User: Here are a nanobody and its target, the archaeal small ribosomal subunit protein uS9. How does the design sit?

Target: MKKIVHVSGKRKTSVARATIKPGNGNIRINSVPLEIYEPELARLKIQEPLILASDFIDLNNVDIKVNVKGGGVFGQADAIRSSIARGLVEFTGSDELLRVYLKYDRTMIAGDHRQTEPHKPSQSRKGPRHKRQKSYR

Starting nanobody: QGQLVESGGGLVQPGGSLRLSCADAGSTFAYLDMAWYRQAPGKERELVARIFGEDHTKYADFVKGRFTISRDNAKSTLYLQMNSLKPEDTAMYYCARVELIRLRLIPYWGQGTRVTVSA

Here is the predicted structure of the unmutated complex.
Amino acid sequence: MKKIVHVSGKRKTSVARATIKPGNGNIRINSVPLEIYEPELARLKIQEPLILASDFIDLNNVDIKVNVKGGGVFGQADAIRSSIARGLVEFTGSDELLRVYLKYDRTMIAGDHRQTEPHKPSQSRKGPRHKRQKSYR
Amino acid sequence: QGQLVESGGGLVQPGGSLRLSCADAGSTFAYLDMAWYRQAPGKERELVARIFGEDHTKYADFVKGRFTISRDNAKSTLYLQMNSLKPEDTAMYYCARVELIRLRLIPYWGQGTRVTVSA
Repeated sequence: MKKIVHVSGKRKTSVARATIKPGNGNIRINSVPLEIYEPELARLKIQEPLILASDFIDLNNVDIKVNVKGGGVFGQADAIRSSIARGLVEFTGSDELLRVYLKYDRTMIAGDHRQTEPHKPSQSRKGPRHKRQKSYR
Repeated sequence: QGQLVESGGGLVQPGGSLRLSCADAGSTFAYLDMAWYRQAPGKERELVARIFGEDHTKYADFVKGRFTISRDNAKSTLYLQMNSLKPEDTAMYYCARVELIRLRLIPYWGQGTRVTVSA
């Protein structure tokens, strides 16, 4: 079974696109190995979803490639982190991993499938309710 | 690089308790993946407990609720509270930073502290 996942993550003007596939534990950001990605605080932020996922998947058996553009270093780190977190949830198909990410930091998942629910119509509280409330002089 | 320094080991009777401590010189990143390992004489080193962040924990099956891993980020200190100790818990106990290198979790451990459980 071939499993390749393509997902994106955003943070302000930073856009990251992650590809996750079966592999040998290689991870690169714009062709730079994560181990030497600078600065350290950005690298540590990017490592968060990987460390949390270690109980759900043998990461030695996947490769992760991320292309990121736009924004500053920490905006990029946030976008990269989100793309990896969302990608690993999809790659593993694990609801438990998703719950772990949400408990740790909900912003890792911001912009995922939960935001496509009918919340926008319910946010249109003026729509159906607005019609019913127009009766006045 | 700071070295991990374990303390709190000692001789204790079965059913007793000990609290192990581990100071980490790299305090600014106290949310790193950290763990306790142990090694009995003639045995391989084995995971006892692991913590990432405040409450993402994992325990070896043999712990069975007897041990609790925790951290105090203000003091850059990792703890292992060990209750209901048994003779088979006798081992050298190691604090570890667990680093992610090429998507492998690689432990870097301190010198260890000895725990002996005997009558």

Expert: With each chain numbered sequentially, the nanobody lies along the target helix bearing Q47, L50 and I51. In CDR1, D33 touches target I51. In CDR2, F52 rests on target E48, I51, L52 and Y104, while R50 and K58 form salt bridges with target D55. In CDR3, L100 meets target Q47 and L50, and L103 nestles among target G25, I27, L50 and L59.

All structures and changes in binding here are computed, not measured.

User: In which direction does I101P shift affinity?

Expert: Downward; predicted affinity drops sharply. In CDR3, I101 only grazes target E35, yet the mutant cannot be placed reliably on the target. Proline restricts the backbone and removes its amide hydrogen, so it may distort the loop carrying L100 and L103. The starting design remains the current lead.

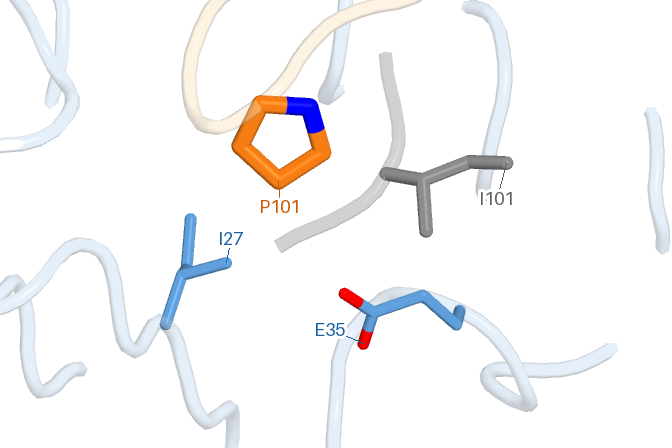
I101P, overlaid on the earlier pose, with the old side chain gray, the new one orange, and target I27 and E35 blue. Only one of the repeated predictions is pictured each time, with dashes for its possible hydrogen bonds; some don't hold up in repeat predictions, and the text doesn't count them.

User: Does T28Y improve complementarity at the interface?

Expert: Yes, predicted binding improves greatly. T28 in CDR1 has no lasting contact, whereas tyrosine reaches target E40, L41 and L44. Nanobody Y31 also settles against L41 and L44. The large ring probably covers a nonpolar patch that threonine cannot span. This mutant becomes the current lead.

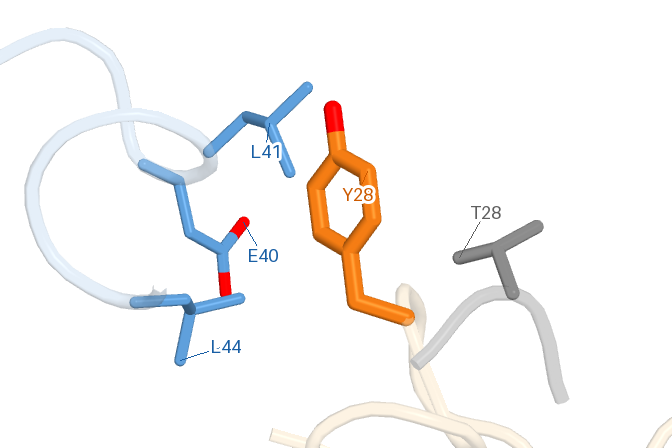
T28Y beside target E40, L41 and L44.

User: Would F52L count as an affinity-maturing mutation?

Expert: No, it is expected to erode affinity severely. Leucine keeps target I51, L52 and Y104 but loses E48, while nanobody H56 gains a contact with Y104. The broad, flat ring likely fills this site better than a smaller, branched side chain. F52 stays.

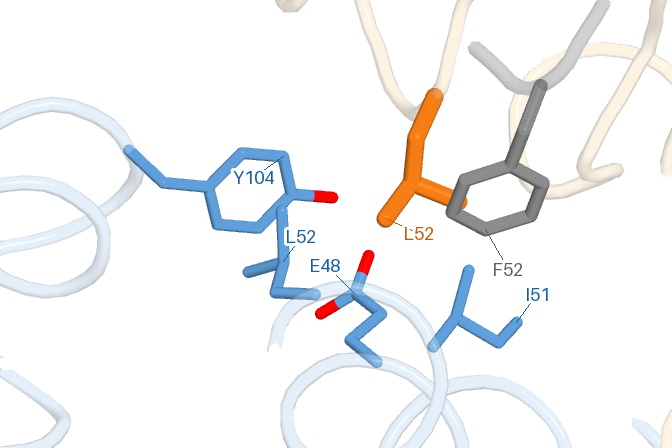
F52L among target E48, I51, L52 and Y104.

User: Is the binder improved by L100N?

Expert: It appears not; modelled binding is far worse. Leucine lies against target Q47 and L50, and with asparagine no dependable binding arrangement emerges. The two are similar in size, so the likely cost is burying a polar amide beside a target leucine. L100 stays.

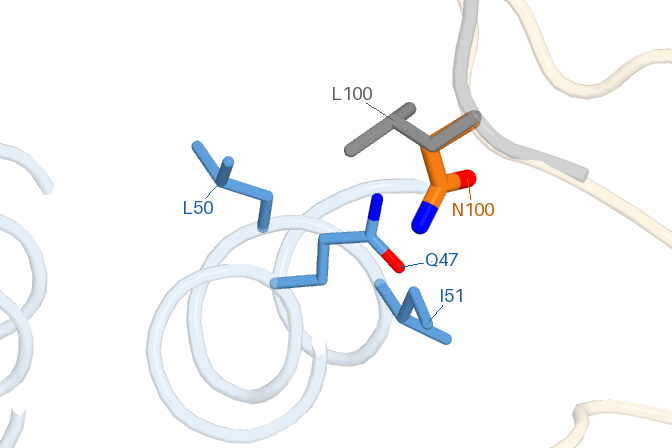
L100N, overlaid on the earlier pose, near target Q47, L50 and I51.

User: Suppose R104N is introduced. What happens to binding?

Expert: Predicted binding decreases steeply. R104 in CDR3 leans on target N60, and the mutant's placement is uncertain. Asparagine may be too short to replace arginine, though that contact alone hardly explains so large a loss. R104 is kept.

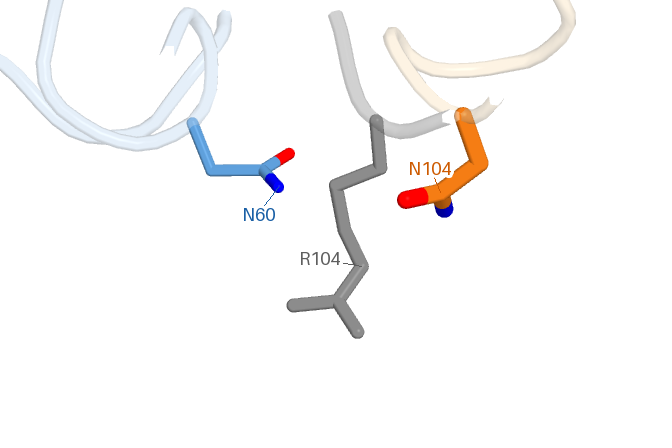
R104N beside target N60.

User: Determine whether binding rises after Y28F.

Expert: No, computed binding stays about flat. Phenylalanine covers target E40, L41 and L44 just as tyrosine does, suggesting that the ring matters and the hydroxyl adds little. The current lead keeps Y28.

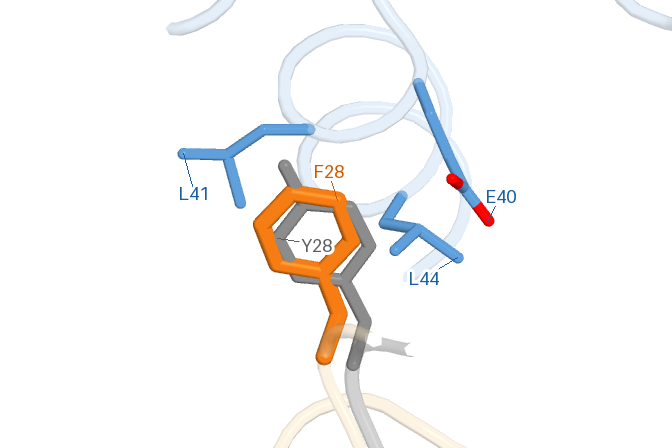
Y28F beside target E40, L41 and L44.

User: Predict which way D33E shifts affinity.

Expert: Neither way; predicted affinity is about unchanged. Aspartate rests on target I51, while the longer glutamate only brushes it, and nanobody R50 loses its hydrogen bond to target S54. Neither acid is a natural partner for isoleucine, so there may be little to lose. D33 stays.

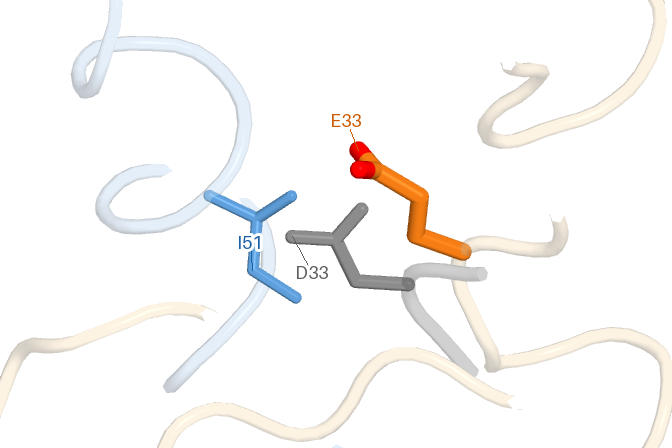
D33E next to target I51.

User: Does L100A give a better fit to the target?

Expert: No, predicted binding worsens greatly. Leucine reaches target Q47 and L50, but the alanine mutant has no well-defined position on the target. A lone methyl group presumably leaves a gap, so being nonpolar is not enough here. L100 is retained.

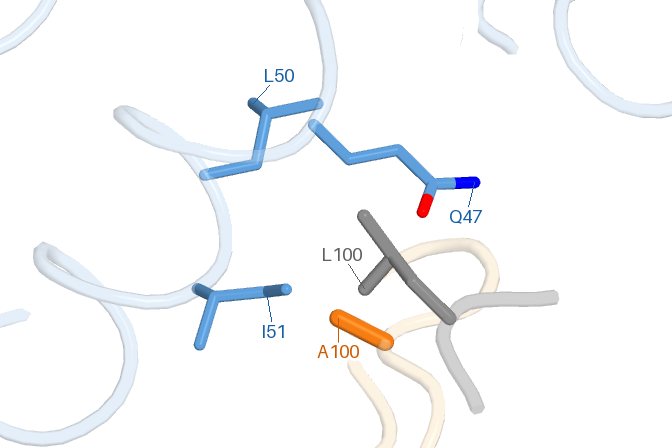
L100A, overlaid on the earlier pose, near target Q47, L50 and I51.

User: Would L32R mature affinity?

Expert: Yes, it is predicted to. L32 in CDR1 has no consistent partner, whereas arginine forms a salt bridge with target E40 and lies against target L44. It seems suited to this mixed surface, offering a positive tip to the acid and a hydrocarbon stem to the leucine. The current lead is now T28Y/L32R.

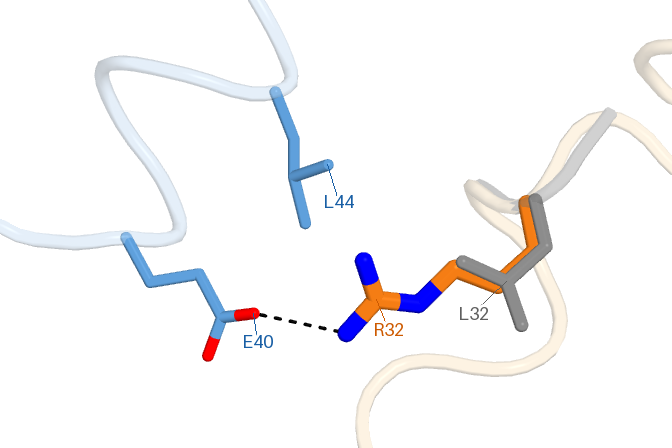
L32R with target E40 and L44.

User: Does Y31N make this a better binder?

Expert: It appears not; modelled binding hardly changes. Tyrosine touches target L41 and L44, and asparagine keeps only L44. Nanobody Y28 also covers both leucines, which may make this ring dispensable. Y31 stays.

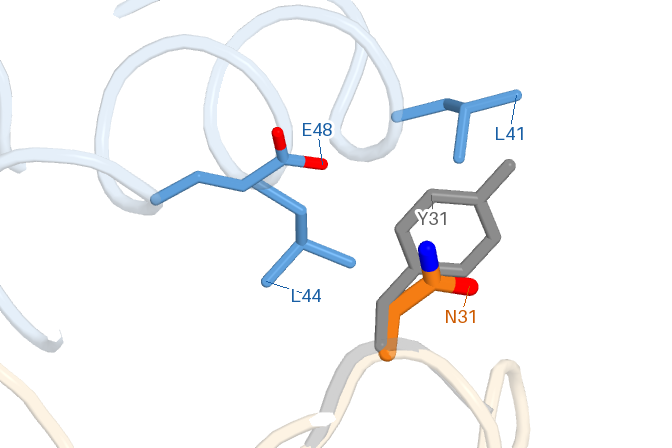
Y31N near target L41, L44 and E48.

User: What happens to binding with R102T?

Expert: It is expected to stay put. This CDR3 residue hydrogen-bonds to target E35 through its backbone, and threonine preserves that bond, which probably explains the tolerance. The current lead keeps R102.

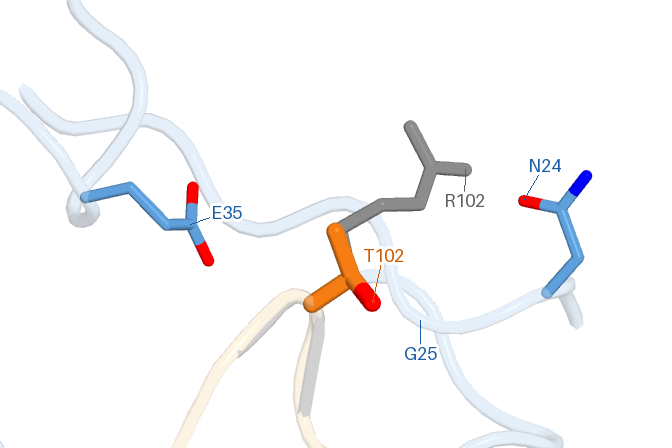
R102T near target N24, G25 and E35.

User: Does binding rise after D33Y?

Expert: No, it stays roughly level in the prediction. Tyrosine contacts target I51 as aspartate does, while the hydrogen bond from nanobody R50 to target S54 disappears. Any benefit from the ring may be offset by its bulk. The mutation is not carried forward.

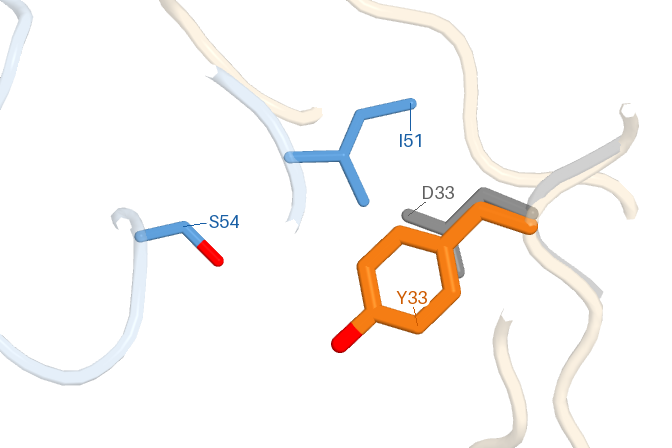
D33Y beside target I51 and S54.

User: Which way does L100Y move affinity?

Expert: Downward; computed affinity falls a long way. Tyrosine keeps target L50 and trades Q47 for I51 and L59, and nanobody Y31 picks up target K45 and E48. However, nanobody R32 leaves target L44, and nanobody R50 loses both its hydrogen bond to target S54 and its salt bridge with D55. The ring is probably too large to fit without shifting the interface. L100 stays.

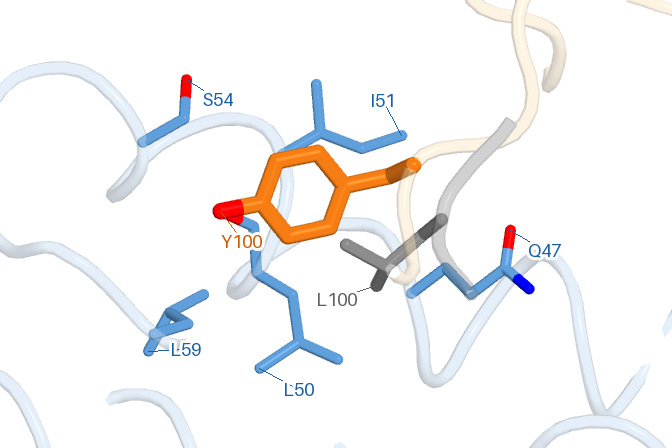
L100Y among target Q47, L50, I51, S54 and L59.

User: Does Y28R improve complementarity?

Expert: No, predicted binding worsens. Arginine still touches target E40, L41 and L44 and even adds a salt bridge with E40, but nanobody R32 loses its contact with L44. A flexible, charged chain likely covers the leucines less well than a ring, and the two arginines may compete for one acid. Y28 is kept.

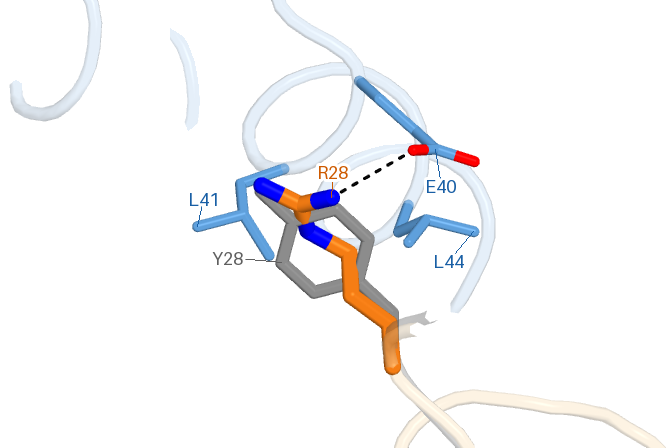
Y28R beside target E40, L41 and L44.

User: Would D33L be considered affinity-maturing?

Expert: Yes, modelled affinity improves. Leucine rests on target I51, as aspartate does. Elsewhere, nanobody H56, L103 and L105 lose touch with target V100, I64 and S54, respectively, so the contacts alone do not explain the gain. Since glutamate and tyrosine bring no benefit, a medium-sized, fully nonpolar side chain plausibly suits I51 best. D33L joins the current lead.

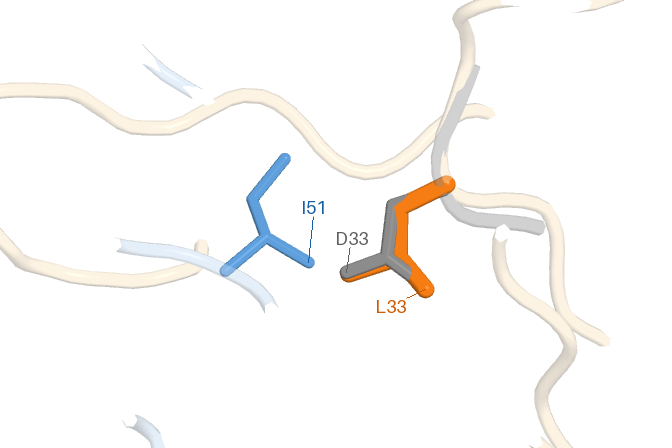
D33L next to target I51.

User: Which design ranks highest overall?

Expert: T28Y/L32R/D33L, which is predicted to bind far better than the starting design and has a confidently modelled interface. All three mutations lie in CDR1.

Final nanobody: QGQLVESGGGLVQPGGSLRLSCADAGSYFAYRLMAWYRQAPGKERELVARIFGEDHTKYADFVKGRFTISRDNAKSTLYLQMNSLKPEDTAMYYCARVELIRLRLIPYWGQGTRVTVSA

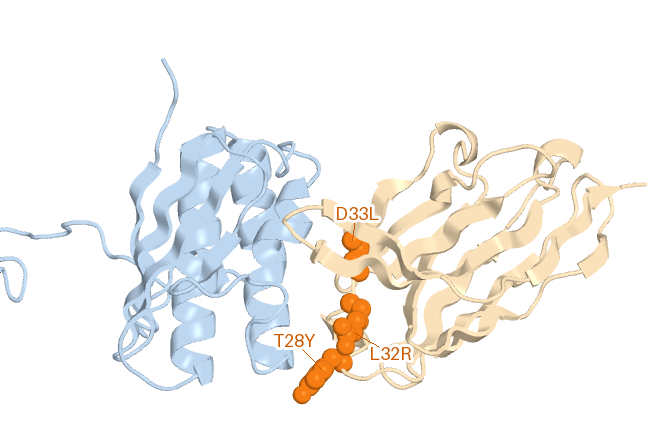
The final complex, with the target pale blue, the nanobody pale orange, and the side chains that differ from the start as orange spheres.

User: What does this target want from a binder?

Expert: The predictions favor well-sized nonpolar side chains along its helical surface, with positive charges facing its acids. On the nanobody, that means an aromatic ring at 28 over target L41 and L44, leucine at 33 and phenylalanine at 52 around target I51, and leucine at 100 against target L50. Arginine is favored at 32, pairing with target E40, and at 104, beside target N60. Nanobody R50 and K58 pair with target D55, and L103 adds nonpolar contact, though no mutant tests those three. Positions 31 and 102 tolerate the smaller polar residues tried.

The predictions argue against proline at 101, shortening F52 or R104, and arginine at 28 despite its extra salt bridge. Position 100 looks especially demanding, since the polar, smaller and bulkier replacements all fare far worse than leucine.